# Designing a minibinder for a Moritella transcriptional regulator

The target is a DNA-binding transcriptional regulator from Moritella, possibly just one domain of it.

Target sequence: MVIPTDPNLIYFRKRIRILNALGPYLREHNCQPTSFYFDCFSVCIDANIESQEREFYGWWLEMNLVDDTFEYQYQFGTYNKAGKWLVTPIPKTLQRDVTKSLNVFYEKLSVCLTEQLNFNLKPSSILAKTLILSAA

Starting binder sequence: MAEELFDWEVEFYSLFVYLRALSSAKEKSGGALSDYRKAYKRASEILKRLKSYLESSGNPDKAARLQKDYERFVSILKEAIER

The predicted pose of the binder on its target:
């Protein structure tokens, strides 16, 4: 059979499996051989609302592979009732909990990419124009 | 202890948000089906542990509500997959 020509396609399933092991963050339907998407909804906005309609503050993170470097960007916000992402400021009283969940994930991701998979990891230039996580 | 179980409860209910985000996607793919399967497995795992804890710690009404919410979650998930 013909040998695949794109090494990123060859390693895609292995990388998905490895990234899935970091926790419940990876969203496979948003991933491609060079682009990986994660999200997390960590703080409930109003627990008095019916379970299927509750909304959560959270974040998404996307990373794109260019050569040997993953370039990442992220946003804080929520998904609305229609399932669409909204960029929403996190209330000051909740910022610590939401950023903690991203920091926990980022630590796992960084170790995985740099130590297990031997990639470099850096923020994308788009992230330089948005909120930079400073919780360290 | 209670902080760990509280985190599981938050994660359980956040999976409803995940279902809404998946069902709003314009096309279904193998990745989407895998994401639905992961959500189902995670919700089931959390239910098993959290319900058992709530029953043994004197919170049977909350455990029953969690079971009912889980059944609603599964119903929504099945509808999303069949569309």
């Amino acid at each position: 059979m013909v040998i695949p020509t794109d090494p990123n396609l060859i390693y895609f399933r292995k990388r998905i499996r490895i990234l899935n092991a970091l926790g419940p963050y990876l969203r496979e339907h948003n991933c491609q051989p060079t682009s990986f998407y994660f999200d997390c909804f960590s703080v409930c906005i109003d627990a008095n609302i019916e379970s299927q309609e509750r909304e959560f503050y959270g974040w998404w993170l996307e990373m794109n592979l260019v050569d040997d470097t993953f370039e990442y960007q992220y946003q804080f916000g929520t998904y609305n009732k229609a399932g669409k992402w909204l960029v929403t400021p996190i209330p000051k009283t909740l910022q610590r909990d939401v950023t903690k969940s991203l920091n926990v994930f980022y630590e796992k991701l960084s170790v995985c990419l740099t130590e297990q998979l031997n990639f470099n990891l850096k923020p994308s230039s788009i992230l330089a124009k948005t909120l930079i996580l400073s919780a360290a | 202890m209670a902080e760990e179980l509280f985190d599981w409860e938050v994660e359980f209910y956040s999976l409803f948000v995940y279902l809404r985000a998946l069902s709003s996607a314009k096309e279904k793919s193998g990745g989407a089906l895998s994401d639905y399967r992961k959500a189902y497995k995670r919700a089931s795992e959390i239910l098993k542990r959290l319900k058992s804890y709530l029953e043994s710690s004197g919170n049977p009404d909350k455990a029953a509500r969690l079971q009912k919410d889980y059944e609603r979650f599964v119903s929504i998930l099945k509808e999303a997959i069949e569309r």

All structures here are computed, so every effect on binding is a prediction rather than a measurement.

## The first two helices

Problem: What follows from the binder edits Val10 to Glu, Tyr18 to Phe, Gly31 to Ala and Asp35 to Ser?

Solution: Predicted binding is far weaker, with no reliable bound structure, so the starting design stays. Originally, Val10 rests against target Ser42 and Phe56, and Asp35 hydrogen-bonds to target Glu28 and His29. Placing a charge beside an aromatic ring or losing those bonds could be costly, but no edit is isolated.

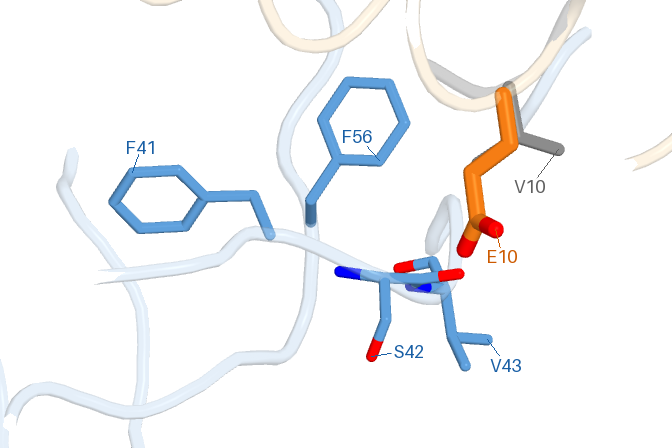
Val10 to Glu, overlaid on the earlier pose near target Ser42 and Phe56, with the old side chain gray, the new one orange and target residues blue. These views use one predicted model apiece and draw its polar contacts as dashes; the text follows the consensus of the predictions, so the two can differ.

Problem: How does the binder fare with Ala21 to Gln alone?

Solution: The edit is expected to enhance affinity and is carried forward. Alanine only touches target Tyr79, while glutamine keeps that contact and hydrogen-bonds to target Asp39. Binder Tyr18 also gains hydrogen bonds to target Arg27 and Asp39 and contact with Phe41. The longer, polar side chain probably helps organize this patch.

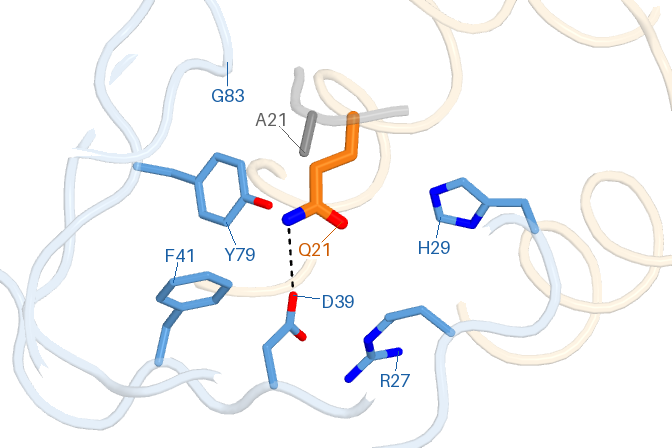
Ala21 to Gln near target Asp39 and Tyr79.

## Helix 1 and the aromatic patch

Problem: What does Ser14 to Gly do to the best design so far?

Solution: It is expected to hurt and is dropped. Serine lies against target Phe56, whereas glycine only grazes Phe41 and Phe56. Binder Tyr18 also loses its hydrogen bonds, suggesting that in this setting serine helps support the neighboring polar network.

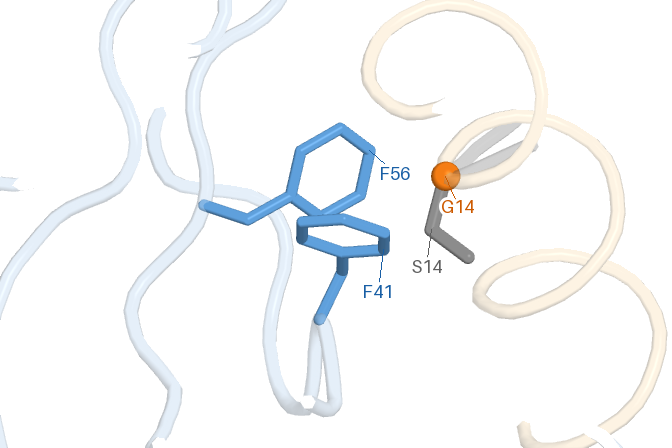
Ser14 to Gly beside target Phe41 and Phe56.

Problem: What happens with Val17 to Leu?

Solution: Predicted binding is much weaker, and valine stays. It nestles among target Phe41, Phe56 and Tyr79, while the leucine variant cannot be placed with confidence. Both residues are hydrophobic, so leucine's longer shape may fit poorly with the binder's present side chains.

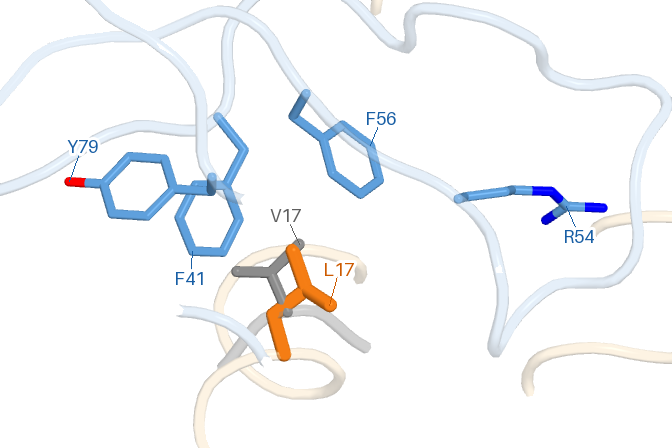
Val17 to Leu among target Phe41, Phe56 and Tyr79.

Problem: What is the joint effect of Glu11 to Leu, Ser14 to Ile, Arg20 to Tyr and Arg72 to Lys?

Solution: They are expected to reduce affinity sharply, and none is kept. No dependable complex emerges. Binder Arg20 normally hydrogen-bonds to the backbone of target Gln52 and Arg54, which tyrosine would struggle to reproduce. Isoleucine at 14 may also crowd target Phe56.

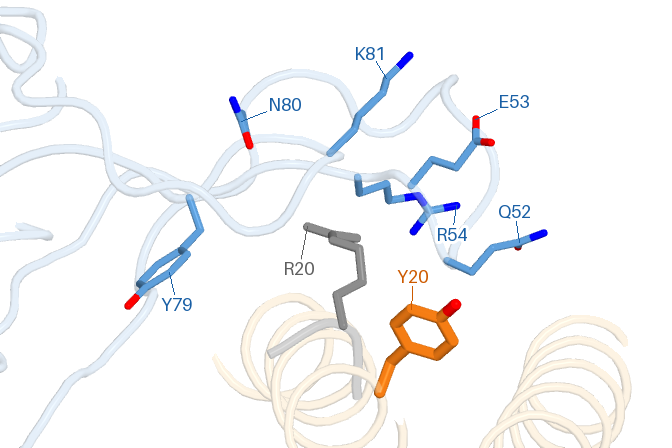
Arg20 to Tyr, overlaid on the earlier pose near target Gln52, Arg54 and Lys81.

## The target loops and the patch between them

Problem: How does Asp35 to Ile, in helix 2, affect binding?

Solution: Predicted binding is far weaker, with no convincing pose, so aspartate stays. Despite the nearby negative charge of target Glu28, it hydrogen-bonds to the backbone of Glu28 and His29 and to the His29 side chain. Isoleucine cannot accept these bonds, which probably anchor the helix.

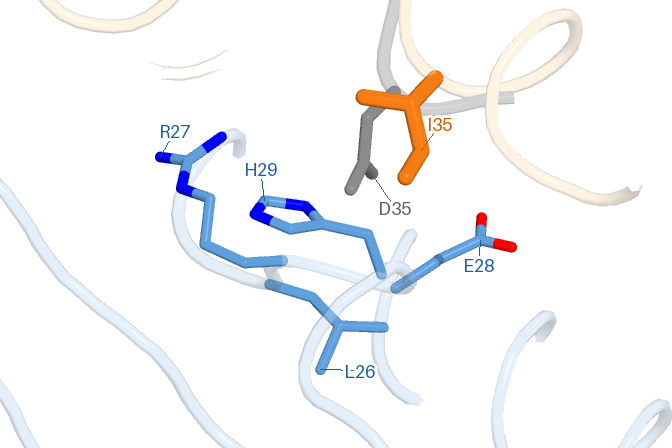
Asp35 to Ile, overlaid on the earlier pose near target Glu28 and His29.

Problem: What comes of Ser14 to Leu?

Solution: The edit is expected to hurt badly and is discarded. Serine already touches target Phe56, and with leucine the model finds no trustworthy arrangement. The space seems too tight for a large side chain, even a hydrophobic one.

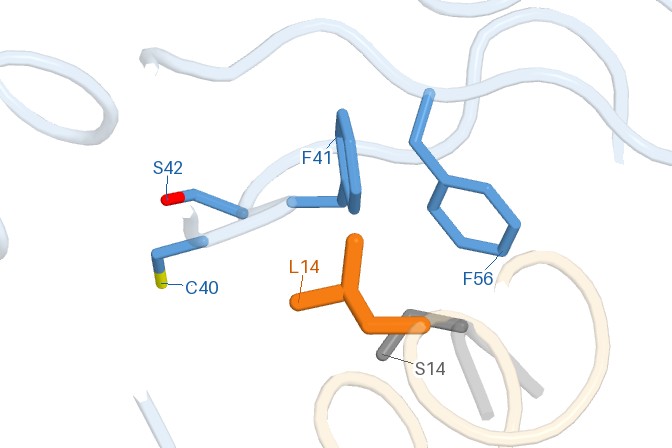
Ser14 to Leu, overlaid on the earlier pose near target Phe41 and Phe56.

Problem: What about Phe16 to His, Val17 to Leu, Lys41 to Glu and Gln67 to Arg together?

Solution: Predicted affinity falls steeply, no clear pose forms, and the edits are dropped. Binder Phe16 normally covers target Ser51 and Gln52, while binder positions 41 and 67 make no lasting contact. Leu17 alone is already costly in this background, so the other edits cannot be judged.

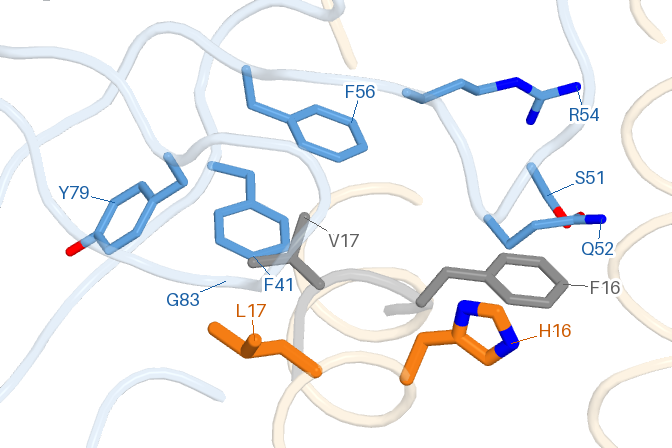
Val17 to Leu and Phe16 to His near target Phe41, Ser51, Gln52 and Phe56.

Problem: What results from Val10 to Gln, Arg20 to Lys, Asp35 to Glu and Asp69 to Ser?

Solution: Predicted binding is much weaker, the pose is uncertain, and the best design so far stands. Lys20 and Glu35 preserve charge but alter reach and shape, possibly disrupting the bonds to the target's loop backbones. Gln10 also puts a polar group where valine meets target Phe56. Any of these could contribute.

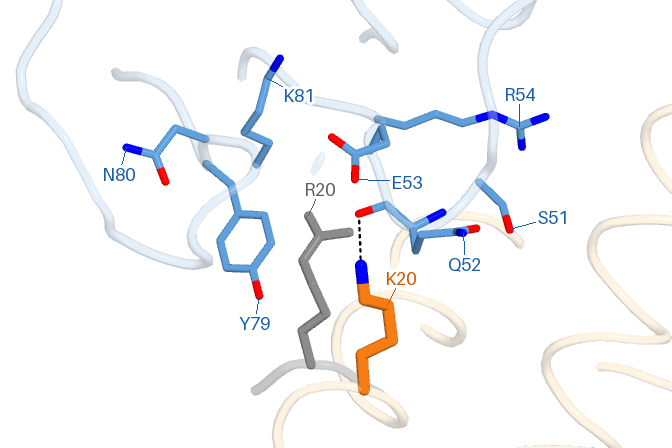
Arg20 to Lys near target Gln52, Arg54 and Lys81.

## The end of helix 1 and its neighbors

Problem: How do Tyr18 to Leu, Gln21 to Ile, Ser24 to Gln and Ala25 to Ile perform together?

Solution: They are expected to help, and all are carried forward. Leu18 keeps contact with target Arg27 but gives up tyrosine's hydrogen bonds. Ile21 loses the bond to target Asp39 and rests on Tyr79 and Gly83. Positions 24 and 25, previously without stable contacts, now engage: Gln24 bonds to the backbone of target Ala82, and Ile25 touches target His29. Binder Lys38 also gains a salt bridge with target Glu28. Together, the gains apparently outweigh the lost bonds.

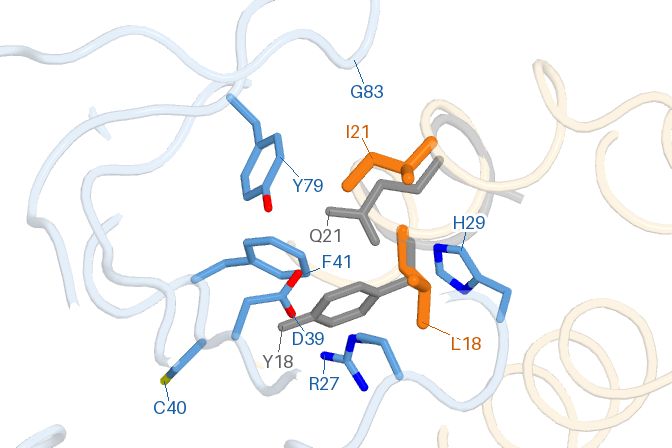
Gln21 to Ile and Tyr18 to Leu near target Arg27, Asp39, Tyr79 and Gly83.

Problem: What do Ser14 to Tyr, Leu22 to Phe, Ala32 to Val and Lys38 to Arg do?

Solution: They are expected to reduce affinity greatly and are set aside. No credible complex forms. Tyrosine may be too bulky where serine meets target Phe41 and Phe56. Arginine might also disturb lysine's bonds to target Asn20, Leu26 and Glu28, though the effects cannot be separated.

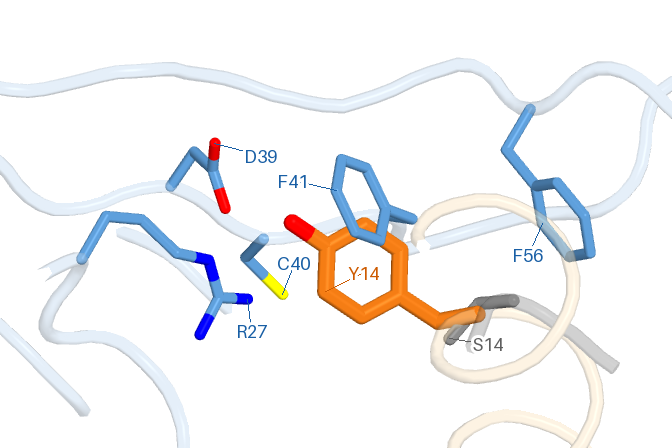
Ser14 to Tyr, overlaid on the earlier pose near target Phe41 and Phe56.

Problem: What is the effect of combining Ser14 to Gly, Val17 to Leu, Ile21 to Gln and Ala32 to Val?

Solution: Predicted binding is stronger, making this the best design so far. Gly14 retains only slight contact with target Phe41 and Phe56. Leu17 keeps valine's aromatic partners and adds target Gly83. Gln21 trades contact with Tyr79 for a hydrogen bond to the Gly83 backbone, and Val32 meets target His29 more fully than alanine does.

Gly14 and Leu17 each hurt predicted binding when tried alone. Glycine may make room for leucine, or the intervening edits may have changed the fit; neither explanation is tested separately.

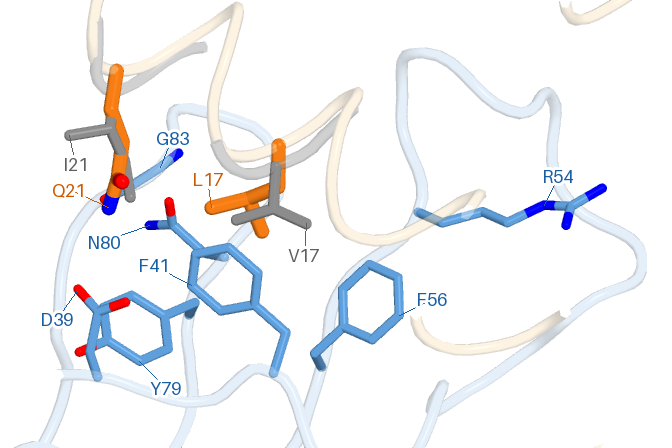
Val17 to Leu and Ile21 to Gln near target Phe41, Phe56, Tyr79 and Gly83.

## Helix 3 and the edges of the interface

Problem: What follows from Leu17 to Val, Gly31 to Asn, Asp69 to His and Ile76 to Leu?

Solution: Predicted binding is about the same, so the edits are not adopted. Val17 loses target Tyr79 and Gly83, and Leu76 slips back from target Gln52. Meanwhile, Asn31 gains hydrogen bonds to target Arg13 and the Glu28 backbone, and His69 bonds to target Ser51. Gains and losses may cancel.

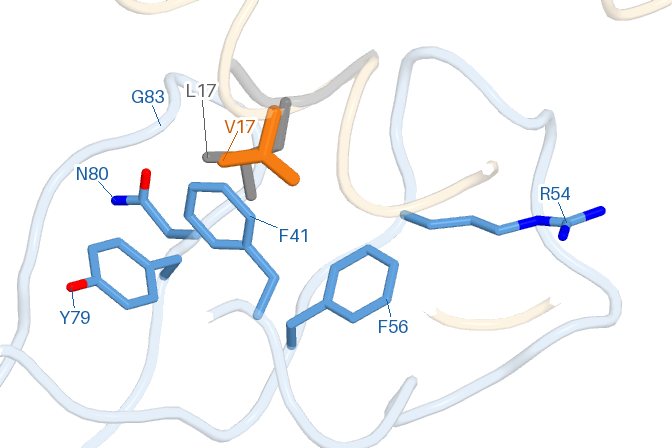
Leu17 to Val near target Phe41, Phe56 and Tyr79.

Problem: How does the binder respond to Phe16 to Ile, Leu22 to Ala, Asp69 to Leu and Arg72 to Leu?

Solution: The set is expected to hurt severely, yields no reliable pose and is dropped. Binder Phe16 and Arg72 normally lie against target Gln52, and Leu22 against target His29. Shrinking them may loosen both sides, while the new leucines would face a polar loop.

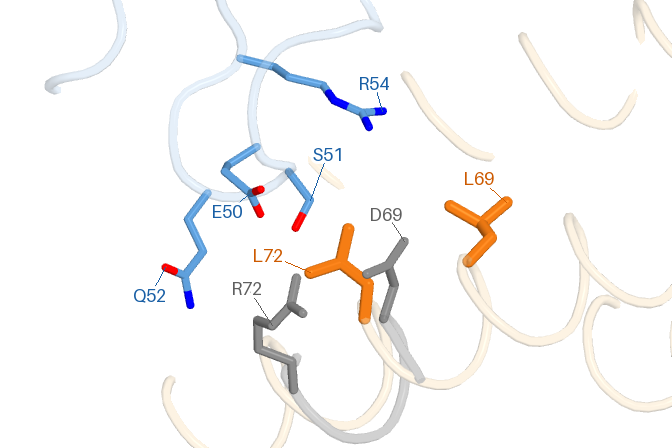
Arg72 to Leu and Asp69 to Leu, overlaid on the earlier pose near target Ser51 and Gln52.

Problem: What does Ala2 to Lys do?

Solution: Predicted affinity is essentially unchanged, and alanine stays. Neither residue makes lasting contact with the target, so the added charge probably has nothing to act on.

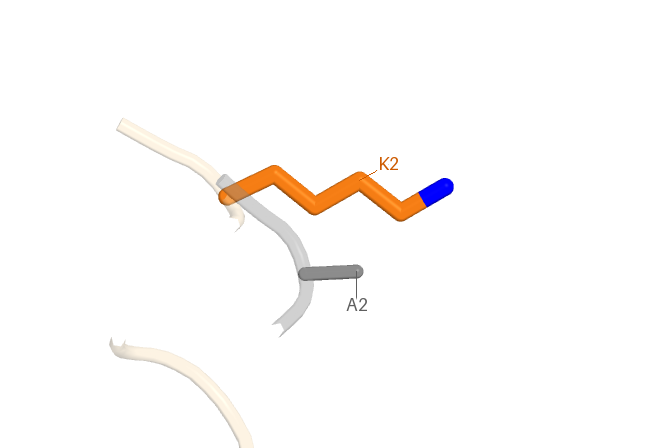
Ala2 to Lys, with no target residue close enough to be drawn.

Problem: What happens with Phe16 to Leu, Ile25 to Ala, Lys38 to Val and Arg72 to Ile?

Solution: Predicted binding is far weaker, and none is kept. Positions 16 and 72 let go of target Gln52, and position 25 leaves target His29. Val38 merely brushes target Asn20, losing lysine's hydrogen bonds and salt bridge. New contacts between binder Leu5 and target Cys44 and Ala47 apparently cannot compensate.

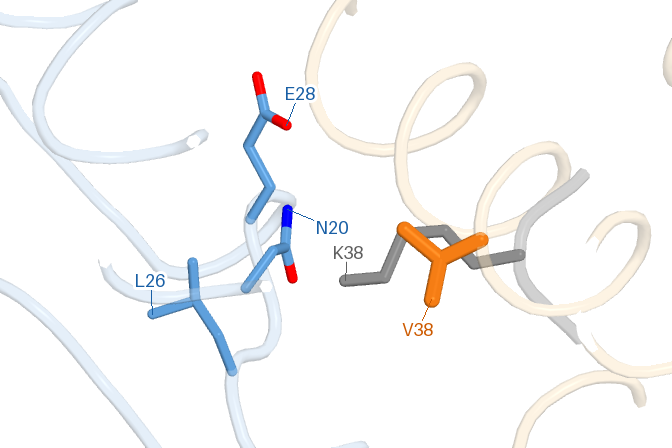
Lys38 to Val near target Asn20, Leu26 and Glu28.

## What this target wants from a binder

The best design overall carries Gly14, Leu17, Leu18, Gln21, Gln24, Ile25 and Val32. Its predicted binding is far stronger than the starting design's, and its modeled interface is confident.

Final binder sequence: MAEELFDWEVEFYGLFLLLRQLSQIKEKSGGVLSDYRKAYKRASEILKRLKSYLESSGNPDKAARLQKDYERFVSILKEAIER

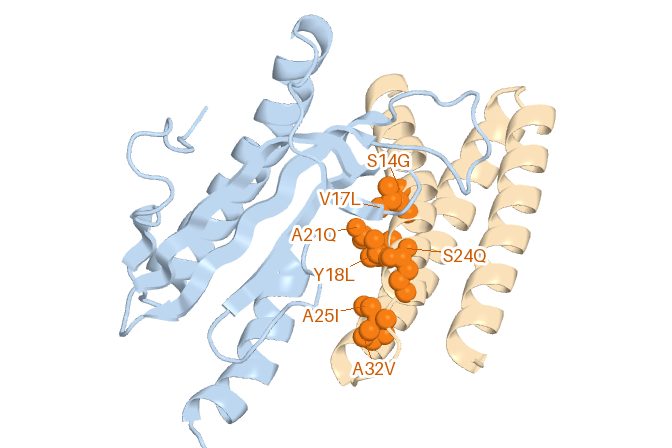
The final complex, with the target pale blue, the binder pale orange and side chains that differ from the start as orange spheres.

The predictions favor hydrophobic binder residues at 10 and 17 against the aromatic patch around target Phe56, with a small residue at 14. They also favor nonpolar side chains at 22, 25 and 32 around target His29, and Phe16 against target Ser51 and Gln52.

Polar anchors flank this core. Binder Arg20, Gln21 and Gln24 bond to the target's backbone, while Asp35 and Lys38 hold the loop around target Glu28. Asp35 has direct support from a single edit; the evidence for Arg20 and Lys38 comes from grouped edits.

The predictions argue against bulk at 14, a hydrophobic residue at 35, and assuming that equal charge makes a safe substitute. They favor choosing positions 14 and 17 together with their neighbors, since an edit that is costly alone can belong to a better combination.